The target, a tRNA nuclease CdiA C-terminal domain-containing protein from Coriobacteriia, presents a chemically mixed site. A helical face carries Pro21, Gln24, Lys25, Gln28 and Arg32, while neighbouring loops expose backbone polar groups beside the rings of Trp20 and Tyr47. A binder has to cover the nonpolar surface while giving the polar groups partners to replace the water they lose.

Target sequence: MLPMKKRIGKIIVPGDANVWPHEQKTAQALARAGFDVEFVKKSDEPYATSADALIDGKMWEMKSPTASSIKAVERNLKRARWQSGNIVFDSRRMKGVPDAAIERELRKWSSELGGVTHVLFVNRHGAVIDIK

The starting binder is a nanobody: QVQLVESGGGLVQAGGSLRLSCVVSGSVSREYALGWYRQAPGKQRELVAAIDSRDEIFYVDSVKGRFTISKDNAKKTVYLQMNSLKPEDTADYFCNLQQRDYYNTQVWGQGTQVTVSS

Here is the predicted structure of the unmutated complex.
């Protein structure tokens, strides 16, 4: 678990960025932990899935899966690493999967998968834990 | 082609309540998010609350416990119930639609003014 920073971070949402409610929730948890989050419009590509995020100035991929299976950890890290080596994994929409199990899987797959540089885990309590 | 029409703004005393409505016309993609933003004079527009097609909801911290966002799919309407209003809630309130379609269409309503007096 990262120590809580003394200040609340900022969240910046440009007016033309597509930012979804679950992404706002992830940003809110990061900000409460003291990280600055700036959403960036990814591009005008068709069917863009989500905006990217700068967290303390670095590009991060944010994942908040809804699957109720621990396999979602591996699946989402495999997908996310193609977008950025810096990954935020927010488990709060994964019903019935304990934080301890998610944390173990995140540590396992972040070490086994190439291209994963840094992983932050937002747990059920909204705490931000540094995995890698 | 999609239009958003807001209603329900007005003048209310502090501690009072208002209910904003936003009627969505036209075809909306399967994946969408509807939100309420507000803009006070001299300030940047800020997200207040949002609800998506899977009923995932977000509130900014300053309105949690006082405001409730909801939608009625049959009426194609999104609501913002605003209780325990404070003068700090005074702003133009805008409905917003985000869509995951070919153009990633984003649509704004015209705005409805909410004024909360002391």

Residues are numbered sequentially along each chain, not by an antibody scheme. All structures and binding outcomes here are computed predictions, not laboratory measurements.

## Step 1: Q98R and R100F

In the binder's CDR3, Gln98 rests against target Asn18 and hydrogen-bonds to the Val19 backbone. Binder Arg100 lies against target Trp20, Tyr47 and Thr49 and bonds to the backbone of Ala48 and Thr49. With Q98R and R100F, computed binding goes down, and the starting design stays. The model cannot place the variant reliably. Phenylalanine cannot make arginine's side-chain hydrogen bonds, a plausible cost, though Q98R may contribute.

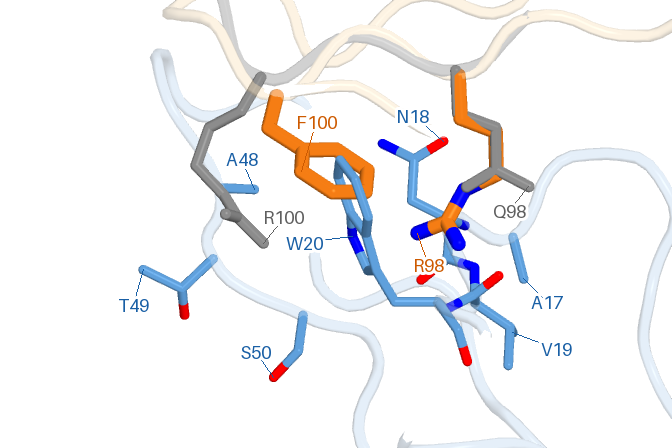
R100F and Q98R laid onto the earlier pose near target Asn18, Trp20 and Thr49, with old side chains gray, new ones orange and target residues blue. Here and below, any dashes link polar atoms that lie close in one sampled model; the description keeps to bonds found in a majority of the models.

## Step 2: I51H, E56D and D101G

Binder Ile51, in CDR2, grazes target Pro21, while Glu56 contacts target His22 and forms a salt bridge with Lys25. Binder Asp101 pairs backbone to backbone with target Tyr47. The substituted design is much less likely to bind, by the model, and is dropped. No dependable pose emerges. The shorter aspartate may reach Lys25 poorly, and glycine may loosen CDR3.

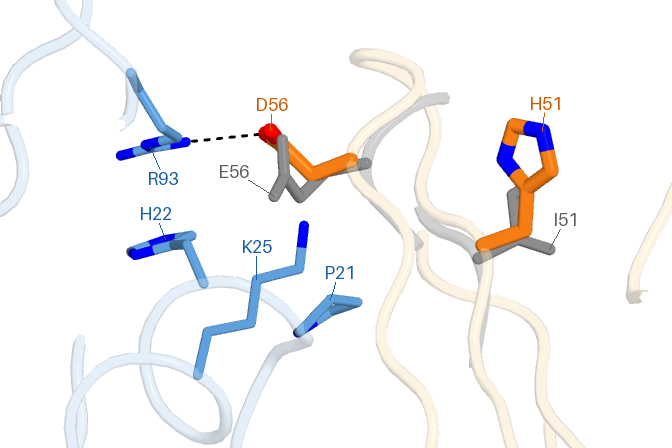
E56D and I51H with target Pro21, His22, Lys25 and Arg93.

## Step 3: D52E and R100L

Binder Asp52 sits against target Pro21, and Arg100 lies across target Trp20 and Tyr47. The modelled interface deteriorates sharply, so neither substitution is kept. The binding geometry is uncertain. Leucine offers nonpolar surface without arginine's reach or hydrogen bonds, and the longer glutamate could crowd Pro21.

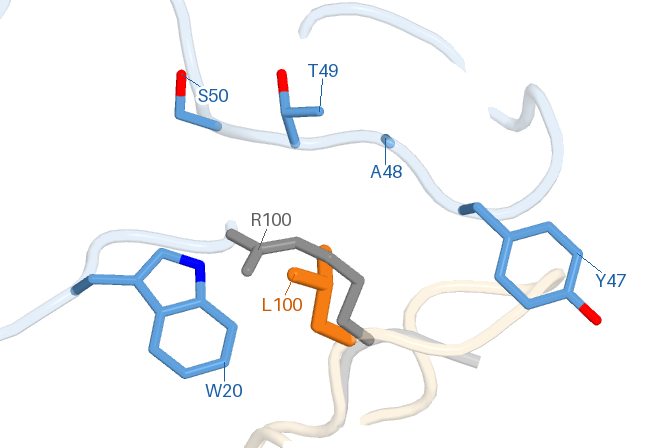
R100L laid onto the earlier pose beside target Trp20, Tyr47 and Ala48.

## Step 4: D101Y, Y102N and N104V

These CDR3 positions line one target loop: Asp101 bonds to the Tyr47 backbone, Tyr102 covers Pro46 and Tyr47, and Asn104 bonds to the backbone of Glu45 and Ala48. Computed binding falls steeply, and the variant is set aside. It has no trustworthy pose, but valine lacks asparagine's amide, so lost hydrogen bonds are one candidate explanation.

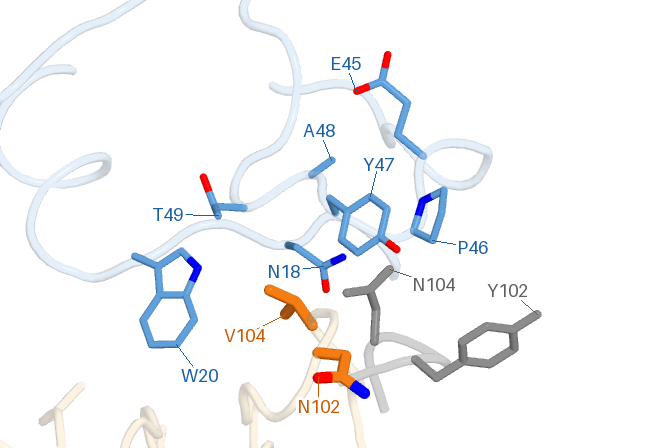
N104V and Y102N near target Glu45, Pro46, Tyr47 and Ala48.

## Step 5: I57V and R100Y

Binder Ile57 hydrogen-bonds to target Lys25 through its backbone, and Arg100 bonds to the backbone of target Ala48 and Thr49. By the model, this variant is far less likely to bind, leaving the starting design in place. Its position on the target is unresolved. Valine retains the backbone groups, so suspicion falls more on tyrosine, whose rigid ring may not reproduce arginine's bonds.

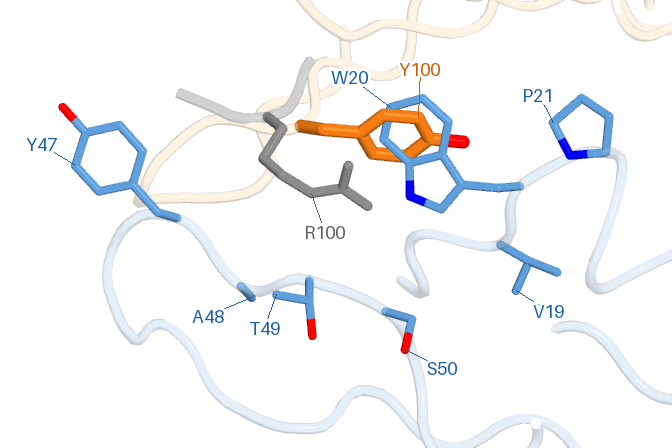
R100Y laid onto the earlier pose among target Trp20, Tyr47 and Thr49.

## Step 6: S29P, Y102R and Y103S

Binder Ser29, in CDR1, and Tyr103 have no consistent target contact, while Tyr102 covers target Pro46 and Tyr47. The modelled interface improves, and this becomes the best design so far.

Arg102 covers the same residues, and Pro29 and Ser103 still make no steady contact. Binder Gln99 and Arg100 gain hydrogen bonds to target Asn18, and Arg100 trades its packing on Tyr47 for a salt bridge with Glu23. Binder Tyr59 loses its bond to target Gln28. A resettled CDR3 may explain the gain, but no single substitution can be credited.

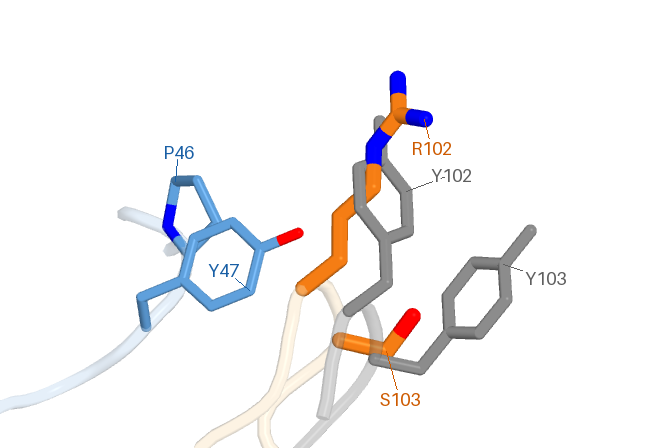
Y102R and Y103S beside target Pro46 and Tyr47.

## Step 7: I51F, N104T and Q106R

Binder Ile51 only brushes target Pro21, Asn104 bonds to the backbone of target Glu45 and Ala48, and Gln106 now contacts target Asp16 and bonds to its backbone. Computed binding drops heavily, and the step 6 design stays. Without a reliable pose, the cause is unclear. Threonine may be too short to replace Asn104, or phenylalanine may distort CDR2.

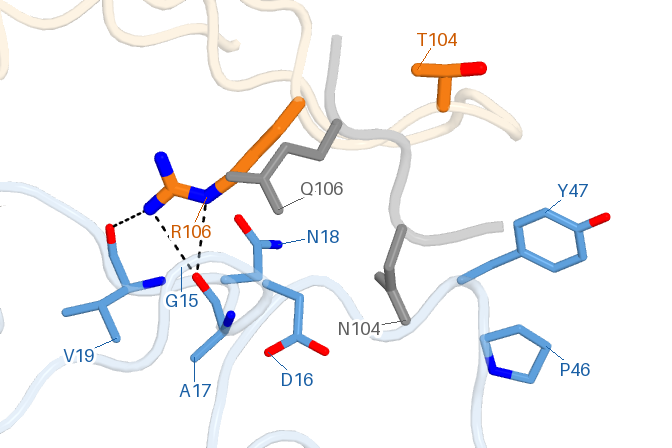
Q106R and N104T with target Gly15, Asp16, Asn18 and Tyr47.

## Step 8: R100W and Q106R

Binder Arg100 now touches target Trp20, Ala48 and Ser50, bonds to the Asn18 backbone and pairs with Glu23. Binder Gln106 meets target Asp16. The variant is much less likely to bind, by the model, and is discarded. No convincing complex is predicted. Tryptophan adds bulk and removes the salt bridge, although Q106R could share the blame.

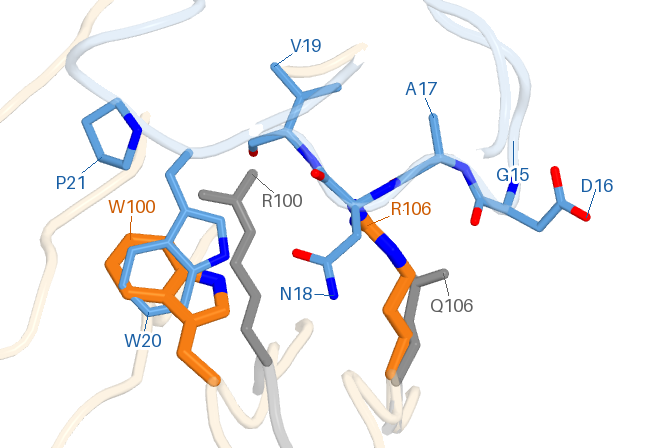
R100W and Q106R laid onto the earlier pose near target Asp16, Asn18 and Trp20.

## Step 9: Q98L, N104E and Q106K

Each of these binder amides bonds to target backbone: Gln98 at Ala17 and Val19, Asn104 at Glu45 and Ala48, and Gln106 at Asp16. The modelled interface deteriorates greatly, and the substitutions are not kept. The pose is too uncertain to read. Glutamate cannot ordinarily donate hydrogen bonds to backbone carbonyls, making N104E a reasonable suspect.

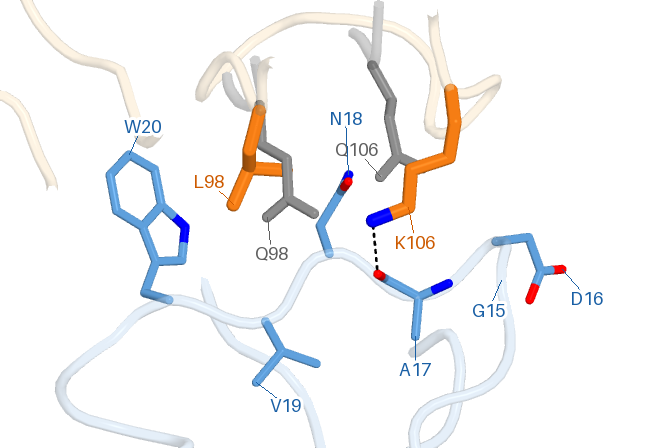
Q98L and Q106K along target Gly15 to Trp20.

## Step 10: A50W and Q106I

Binder Ala50 lightly touches target Pro21, and Gln106 bonds to the backbone of target Asp16. Computed binding goes far down, so the best design so far is unchanged. The model finds no settled arrangement. Tryptophan may not fit beside Pro21, and isoleucine has no polar tip for the loop backbone.

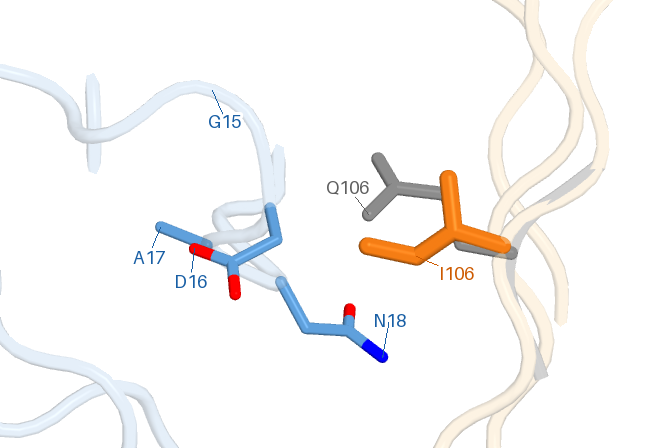
Q106I laid onto the earlier pose beside target Gly15 to Asn18.

## Step 11: Y59M and R102L

Binder Tyr59 has only marginal contact with target Gln28, while Arg102 lies against target Pro46 and Tyr47. The modelled interface deteriorates, and both substitutions are dropped. Met59 makes a backbone hydrogen bond to Gln28 and binder Arg100 gains a bond to target Asn18, but Leu102 merely grazes Pro46. Leucine may be too short to cover the loop as tyrosine and arginine do.

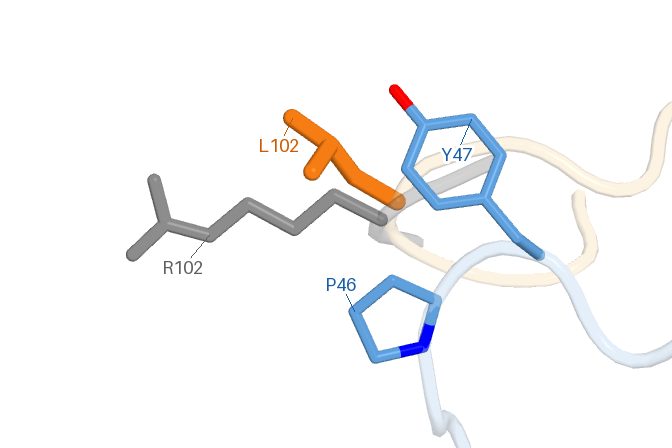
R102L beside target Pro46 and Tyr47.

## Step 12: R102G and Q106R

Binder Arg102 covers target Pro46 and Tyr47, and Gln106 contacts target Asp16. By the model, the variant is far less likely to bind, so the step 6 design remains.

Arg106 bonds to the backbone of target Gly15, Asp16 and Ala17, and binder Tyr59 regains its bond to target Gln28. However, Gly102 scarcely touches target Asp44 and Pro46, and binder Asn104 loses its bond to Ala48. The weakened hold on that loop probably outweighs the additions.

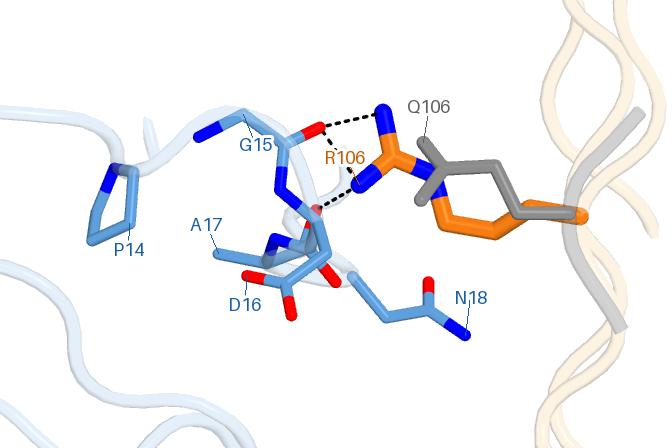
Q106R with target Pro14 to Asn18.

## Step 13: Q99M and Q106K

Binder Gln99 bonds through its backbone to target Asn18, and Gln106 bonds to the Asp16 backbone. Computed binding goes up, making this the best design so far.

Met99 keeps the backbone bond, while Lys106 bonds to the backbone of target Gly15 and Ala17. Binder Tyr59 recovers its bond to target Gln28, and Arg100 settles against target Tyr47 and Thr49, giving up its Asn18 backbone bond and Glu23 salt bridge. Lysine's ammonium plausibly suits exposed carbonyls, although Met99 may also help. The step 9 loss, which also involved Q106K, may therefore stem from the accompanying substitutions.

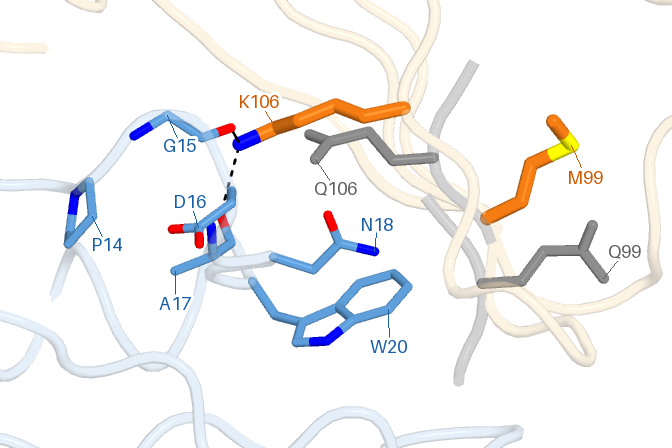
Q106K and Q99M near target Gly15, Ala17, Asn18 and Trp20.

## Step 14: Y59W and K106E

Binder Tyr59 bonds through its backbone to target Gln28, and Lys106 bonds to the backbone of target Gly15 and Ala17. The modelled interface deteriorates severely, and the step 13 design stays. The variant cannot be positioned with confidence. A carboxylate would likely repel the carbonyls that lysine engages, though tryptophan's bulk may also matter.

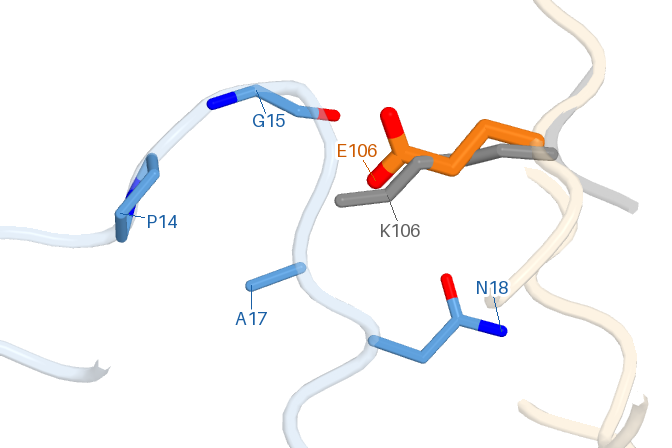
K106E laid onto the earlier pose near target Gly15, Ala17 and Asn18.

## Step 15: V28I, S53V and Q98I

Binder Val28 and Ser53 make no lasting target contact, while Gln98 touches target Asn18 and bonds to the Val19 backbone. This variant is more likely to bind, by the model, and all its substitutions are kept.

Ile28 and Val53 likewise make no steady contact. Ile98 gives up the hydrogen bond but packs against both Asn18 and Trp20. Binder Ala33 gains contact with target Pro21 as Glu56 loses it, and Lys106 now touches target Asn18. Nonpolar cover for Trp20 may explain the gain, though Q98I is not tested alone.

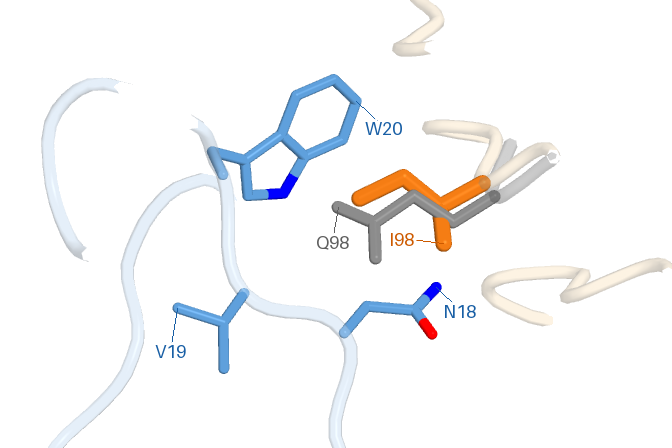
Q98I with target Asn18, Val19 and Trp20.

## What the target favors

The best design overall carries V28I, S29P, S53V, Q98I, Q99M, Y102R, Y103S and Q106K. Its interface is confidently modelled, and its computed binding is far above that of the starting design.

Final sequence: QVQLVESGGGLVQAGGSLRLSCVVSGSIPREYALGWYRQAPGKQRELVAAIDVRDEIFYVDSVKGRFTISKDNAKKTVYLQMNSLKPEDTADYFCNLIMRDRSNTKVWGQGTQVTVSS

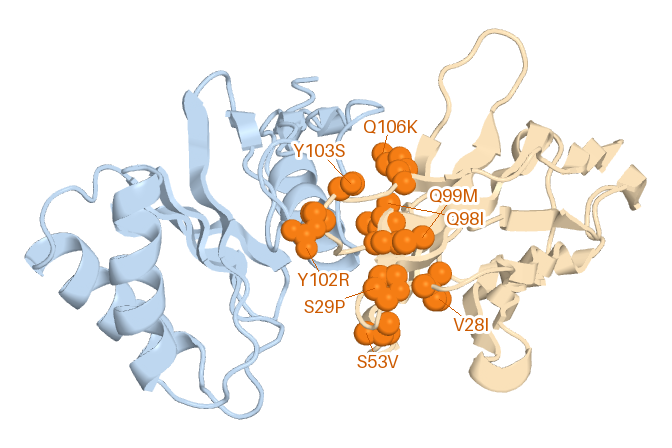
The final complex, with the target pale blue, the binder pale orange and side chains that differ from the start as orange spheres.

On the target's helical face, the predictions favor small binder residues, Ala33 and Ala50, against Pro21, with Asp52 alongside. Binder Phe58 spans target Pro21, Gln24, Lys25 and Gln28, while the acidic Glu56 and Asp61 pair with target Lys25 and Arg32. Phe58 and Asp61 are never varied, so their roles rest on modelled contacts alone.

At the target's loops, the predictions favor binder Arg100 across Trp20 and Tyr47, the Asp101 backbone paired with Tyr47, and a long side chain at 102 to cover that ring. They also favor Asn104 bonding to the backbone of target Glu45 and Ala48, Lys106 at Gly15 and Ala17, and nonpolar Ile98 beside Trp20.

The predictions argue against replacing binder Arg100 or Asn104, shortening residue 102, placing an acid at 106 or adding bulk near target Pro21. Every step combines substitutions, so these preferences remain inferences about individual positions.